# Nanobody recognition of human Elongator complex protein 6 (ELP6)

ELP6 target: MFVELNNLLNTTPDRAEQGKLTLLCDAKTDGSFLVHHFLSFYLKANCKVCFVALIQSFSHYSIVGQKLGVSLTMARERGQLVFLEGLKSAVDVVFQAQKEPHPLQFLREANAGNLKPLFEFVREALKPVDSGEARWTYPVLLVDDLSVLLSLGMGAVAVLDFIHYCRATVCWELKGNMVVLVHDSGDAEDEENDILLNGLSHQSHLILRAEGLATGFCRDVHGQLRILWRRPSQPAVHRDQSFTYQYKIQDKSVSFFAKGMSPAVL

Starting nanobody: QVQLVESGGGLVQAGGSLRLSCAASGRTFSRYAMAWFRRAPGKEREFVAAISRSGGYTFYTDSVKGRFTISRDHAKNTVSLQMNSLRPEDTAVYYCAADTSGFWLTSPDEYDYWGQGTRVTVSA

The predicted pose of the binder on its target:
Amino acid sequence: MFVELNNLLNTTPDRAEQGKLTLLCDAKTDGSFLVHHFLSFYLKANCKVCFVALIQSFSHYSIVGQKLGVSLTMARERGQLVFLEGLKSAVDVVFQAQKEPHPLQFLREANAGNLKPLFEFVREALKPVDSGEARWTYPVLLVDDLSVLLSLGMGAVAVLDFIHYCRATVCWELKGNMVVLVHDSGDAEDEENDILLNGLSHQSHLILRAEGLATGFCRDVHGQLRILWRRPSQPAVHRDQSFTYQYKIQDKSVSFFAKGMSPAVL
Amino acid sequence: QVQLVESGGGLVQAGGSLRLSCAASGRTFSRYAMAWFRRAPGKEREFVAAISRSGGYTFYTDSVKGRFTISRDHAKNTVSLQMNSLRPEDTAVYYCAADTSGFWLTSPDEYDYWGQGTRVTVSA
């Protein structure tokens, strides 16, 4: 996890709020460092984590996780991390001779638009332990990324329904947290992307938006992070707050600068 | 940057209808989420309605749901607010606002561009 981001969010693994949906988005830049932050953060918080990785491999997250002080291999072995690797599974699901139920069965032509099996997988992965003392602090769902579902032909409404069911189960019933990434295409003709982003923002407690700089990329500043605090399901609340920082990504850390204090020209 | 000009305000009797329009000029209109805010006499600006960049997502404050409709026309670079079943408490100066983040937001502090406002008066 990135210590400076924790400072901006005024949180630590021991004090994280529960029952919340966090929306991560990026525009004209790669915001995936935010996914790595939250994955390592919740693993360090001793949470049960279900991670739906629709493009990147387990090895990819494991390499970055090691730099951030977590062993994804050990977390998976001890049952803390349940990892669904979408790319690895795609060939098996599409060409499976037996049409058995699968969380990613929406990849089959006959099941296009059906995200119920993926929801059932998430629910099963995060269900409470039957007996004894609670082993994990709380459940967490991470999805990297929901834009892949749109690219595969899902409608934004189907994806929002899936997230609504996950939120009702993970956030409301189980008092856990959710973190989802959506890429902002920036294209007004991309109605499905626009509907998805705005529908998710309505339900989110926190929005982290990584943006490319107006002046372009430079060595000392890699992008701009906008942090939006919200109250989902309470429209027209005057308490929405936004803060903006420039950032620089390094090998094991991310540095943040107040707007106008960066060494780079704004 | 974008310049916003509201029109269509006026005096109307309770139960009547009015259509506000916001014309955008300058940069590409399609890059902005658009919203209507209003300020009643002696009160702070309050959120009324928002529409996403594509027009595919709309949102309304509870007091106007079912009575007001926000829409946008990319060909004309306009956003409109159709106000039906007007009430005296809808009396306010109405403002058009634009935000570059692509999200609809309910806090006026989050909007980058504002029109000058158009007055709506609803008589009893």

The site combines a helical face of ELP6, carrying D194, N198 and H202, with strands bearing hydrophobic I207 and L228 and basic R209 and R226. The nanobody's CDR2 loop meets the helical face, while CDR3 extends across the strands to the target's D240.

Numbering is sequential along each chain, not an antibody scheme. Edited residues belong to the binder, and their contact partners to ELP6. All structures and binding effects are computed and await experimental testing.

## F59H/K65E/W104Y

In CDR2, F59 rests against H202. In CDR3, W104 lies against N198 and H202, while framework K65 has no lasting contact.

Predicted binding is much stronger, and all three edits are kept. Y104 retains a backbone hydrogen bond to N198, adds a hydrogen bond to H202 and reaches R230, whereas H59 only grazes H202. Tyrosine's hydroxyl may suit this polar patch, though its contribution is not isolated.

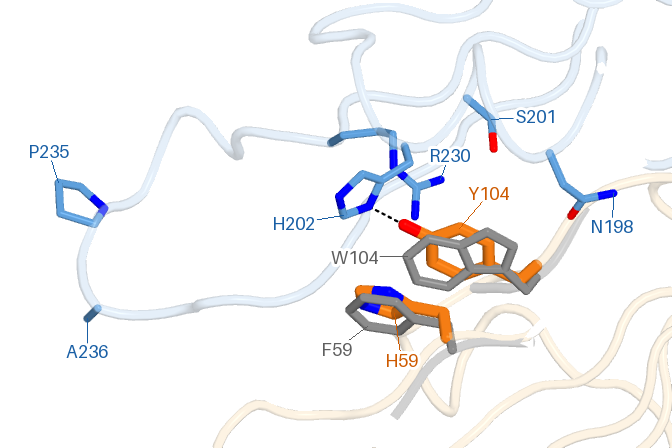
W104Y and F59H near target N198, H202 and R230, with old side chains gray, new ones orange and target residues blue. In every panel, a dashed line is a polar contact in that particular model; only those that persist from model to model count as bonds in the text.

## Y57R/Y104D/L105R/S107K

Y57 covers N198 and G199, Y104 engages H202 and R230, L105 meets L228, and S107 bonds to D240.

The variant ranks far lower and is dropped, with no reliable binding mode. Replacing aromatic and aliphatic surfaces with charges plausibly costs both packing and desolvation.

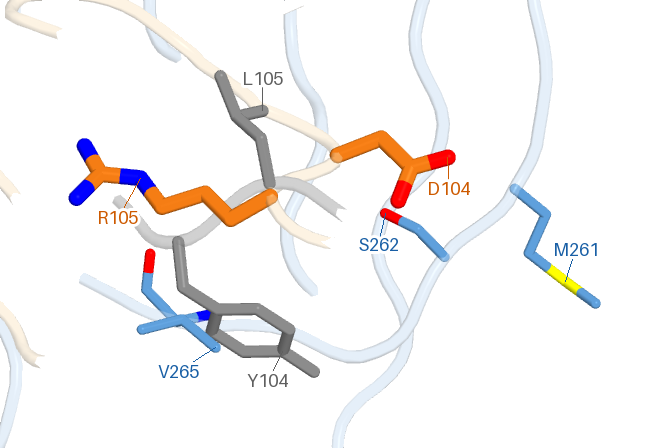
Y104D and L105R near target M261, S262 and V265, with the old binder overlaid on the new pose.

## G56K/H59F/Y104F

G56 in CDR2 skims E191, D194 and I195. H59 grazes H202, to which Y104 hydrogen-bonds.

Predicted binding is greatly reduced, leaving the pose uncertain. Crowding by lysine or loss of the tyrosine hydroxyl could be responsible.

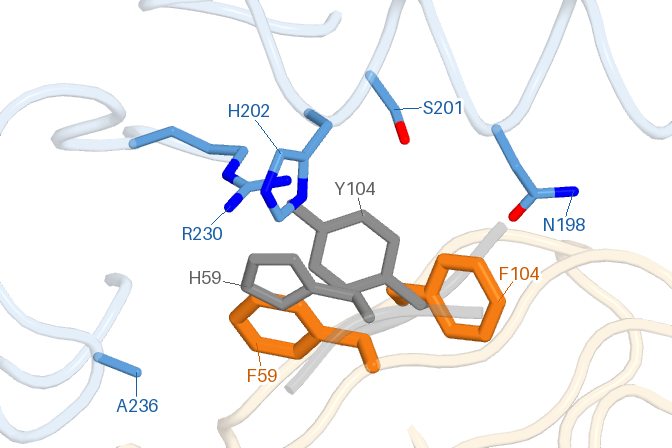
Y104F and H59F beside target N198, H202 and R230.

## G56H/S101Y/Y104T/S107H

G56 sits near E191. In CDR3, S101, Y104 and S107 hydrogen-bond to R209, H202 and D240, respectively.

This variant ranks slightly lower and is set aside. H56 bonds to E191, Y101 lies against R209 and R226, T104 bonds to N198 and H202, and H107 meets R239. These contacts may not quite repay lost packing against the target's R230 and L228.

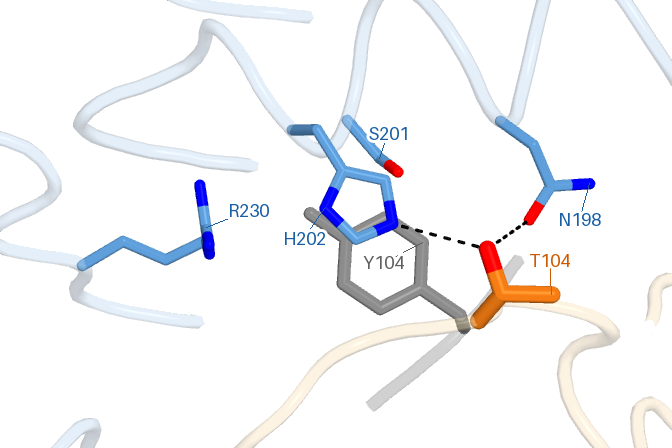
Y104T beside target N198, S201, H202 and R230.

## A33I/H59F/L105M

A33 in CDR1 makes no persistent contact, H59 brushes H202, and L105 leans on L228.

Predicted binding is much weaker, and no dependable pose emerges. Bulky isoleucine might disturb the binder's loops, but that is conjecture.

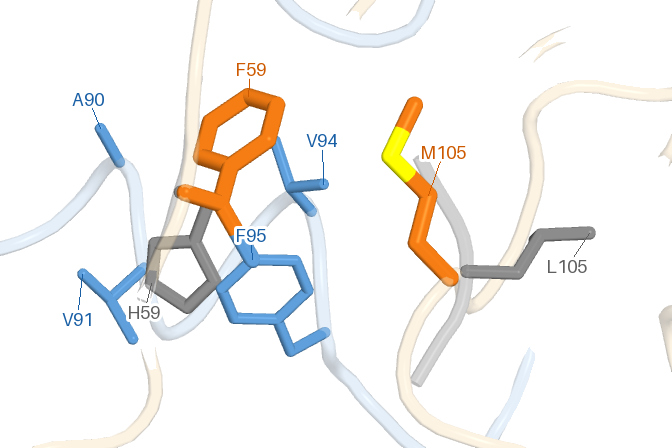
L105M and H59F near target V91, V94 and F95, with the old binder overlaid on the new pose.

## A33V/G56K/H59F

A33 lacks a steady partner, while G56 and H59 lightly touch the helical face.

The result ranks far lower, without a settled placement. Both variants containing G56K fare badly, suggesting that lysine fits poorly despite nearby acids, although both also contain H59F.

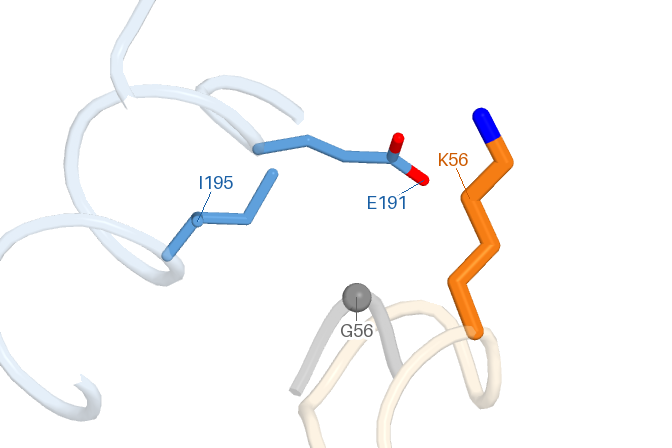
G56K beside target E191 and I195.

## R31Y/A33V/H59F/T100Y/L105M

R31 and A33 in CDR1 have no stable contacts. H59 grazes H202, T100 grazes R209, and L105 meets L228.

Predicted binding is slightly improved, making this the best design so far. F59 packs against H202 and M105 against L228, while the new tyrosines make only glancing contacts. Fuller packing at H202 may help. H59F, A33V and L105M all appeared in much poorer variants, so they are evidently tolerated in some combinations.

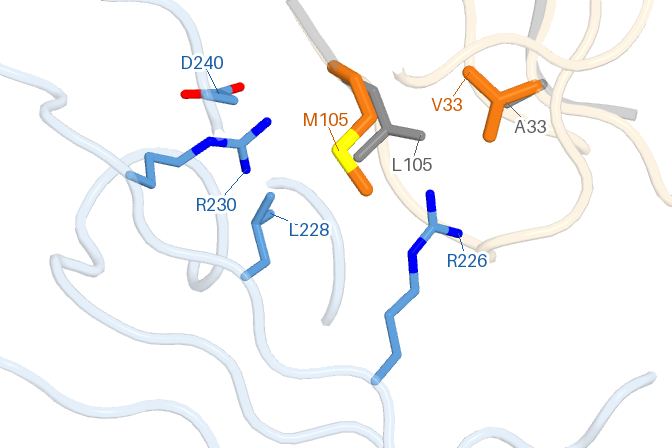
L105M and A33V, shown with target R226, L228, R230 and D240.

## R27F/Y31R

Within CDR1, R27 has no regular partner and Y31 just reaches G186.

Predicted binding is sharply reduced, and the edits are discarded. The pose becomes unreliable, which such sparse contacts do not explain.

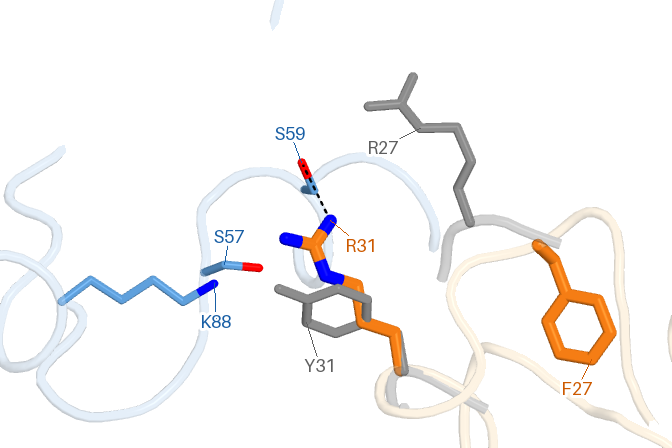
Y31R and R27F near target S57, S59 and K88, with the old binder overlaid on the new pose.

## Y100T/F103Y

Y100 brushes the target's K28 and R209. F103 sits between helix and strands, against N198, S201, I207, R209 and L228.

The variant ranks higher and is carried forward. Y103 keeps those contacts and adds L197, while T100 stays peripheral. Tyrosine may fill this partly polar pocket more completely, though the reversion at 100 could also contribute.

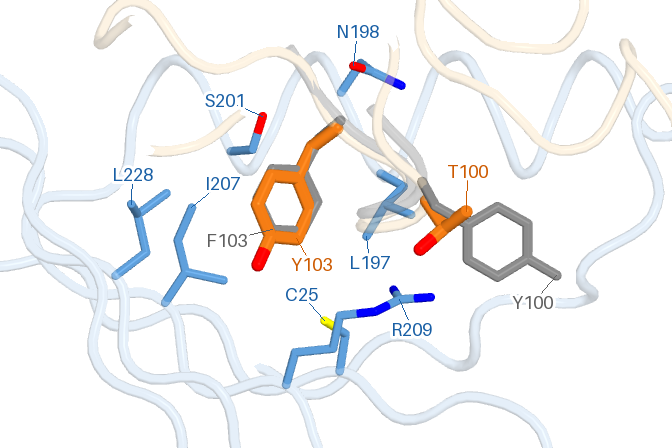
F103Y and Y100T, shown with target L197, S201, I207, R209 and L228.

## Y103H/T106Y

Y103 occupies that pocket, and T106 hydrogen-bonds to D240.

Predicted binding is far weaker, with no trustworthy pose. Smaller, more polar histidine probably fills the pocket poorly, and tyrosine may disrupt the bonding to D240.

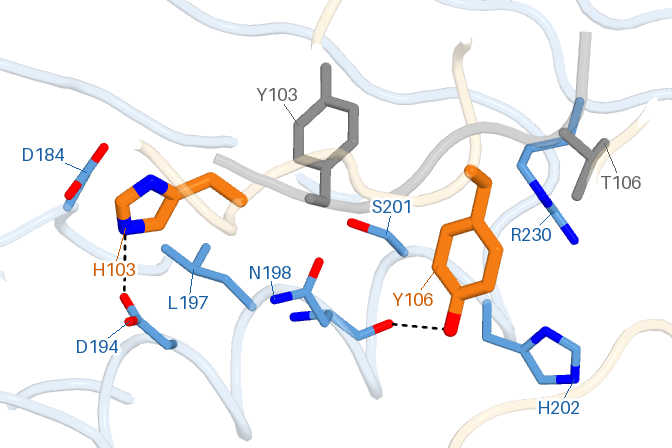
Y103H and T106Y, shown with target L197, N198, S201 and R230.

## D109E/E110D

Late in CDR3, D109 has no steady contact. E110 forms a salt bridge with R226, touches L228 and hydrogen-bonds to S242.

Predicted binding is improved, and both edits are kept. E109 grazes R239, while D110 retains only hydrogen bonding to S242. A salt bridge from binder E44 to target R239 also disappears, so the contacts do not account for the gain.

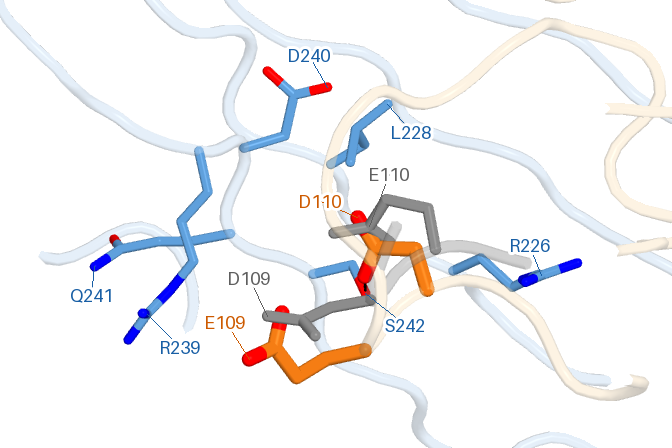
E110D and D109E beside target R226, R239 and S242.

## Y57Q/G102Y/T106E

Y57 covers N198 and G199, G102 makes a backbone hydrogen bond to N198, and T106 bonds to D240.

This combination ranks far lower and cannot be placed reliably. Tyrosine may not fit where glycine sat, glutamate may repel D240, and glutamine gives up an aromatic surface.

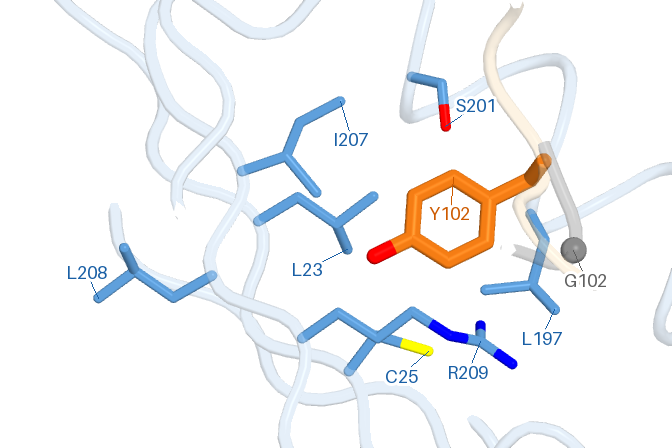
G102Y beside target C25, L197, I207 and R209.

## R27F/S30R/Y31R

R27 makes no lasting contact, while S30 and Y31 skim A188 and G186, respectively.

Predicted binding is essentially unchanged, so the best design so far stands. R30 rests on A188, R31 approaches the like-charged target K28, and binder E44 regains its bridge to R239. These effects may cancel. R27F/Y31R fared far worse earlier, suggesting that S30R or the intervening edits alter its effect.

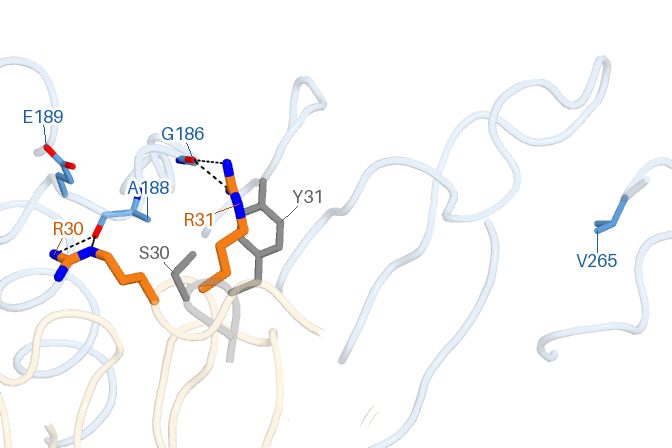
S30R and Y31R near target G186, A188 and E189.

## S52H/G102T

S52 in CDR2 hydrogen-bonds to D194, and G102 has its backbone bond to N198.

Predicted binding is much weaker, the pose is unresolved, and the variant is dropped. Both edits enlarge small residues close to the helix, so crowding is a likely cause.

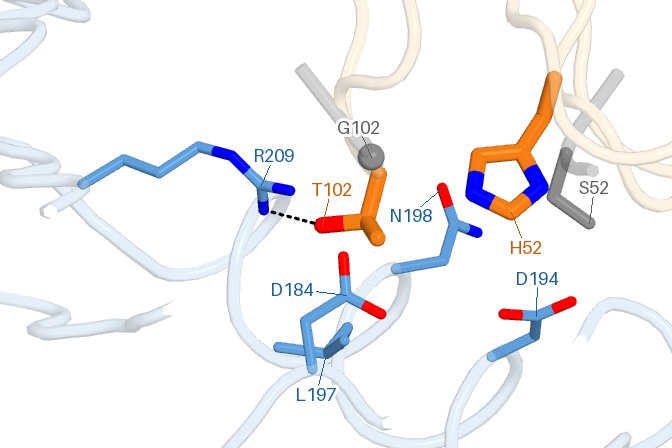
G102T and S52H beside target D194, L197 and N198.

## What ELP6 wants from a binder

The best design overall is the D109E/E110D variant, which also carries R31Y/A33V/K65E/F103Y/W104Y/L105M. Its predicted binding is far stronger than that of the starting nanobody, and its interface is confidently modelled.

Final sequence: QVQLVESGGGLVQAGGSLRLSCAASGRTFSYYVMAWFRRAPGKEREFVAAISRSGGYTFYTDSVEGRFTISRDHAKNTVSLQMNSLRPEDTAVYYCAADTSGYYMTSPEDYDYWGQGTRVTVSA

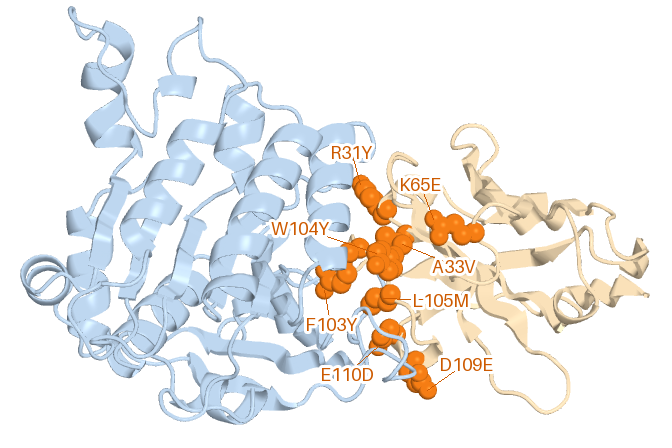
The final complex, with ELP6 pale blue, the binder pale orange and side chains that differ from the start as orange spheres.

The predictions favor an aromatic center in CDR3: binder Y103 between the target's L197, I207, R209 and L228, and binder Y104 bonding to H202 beside R230. In CDR2, Y57 and F59 cover the helix, while S52, R53 and S54 supply polar partners for the target's D194. Binder D99 pairs with target R226, the small hydroxyl-bearing T106 and S107 hold D240, and a short acid at 110 reaches S242.

They also favor keeping binder positions 52 and 102 small. Lysine at 56, histidine at 103, bulky or acidic residues at 106, and charges at 57, 104 and 105 are best avoided, although each was tried only alongside other edits.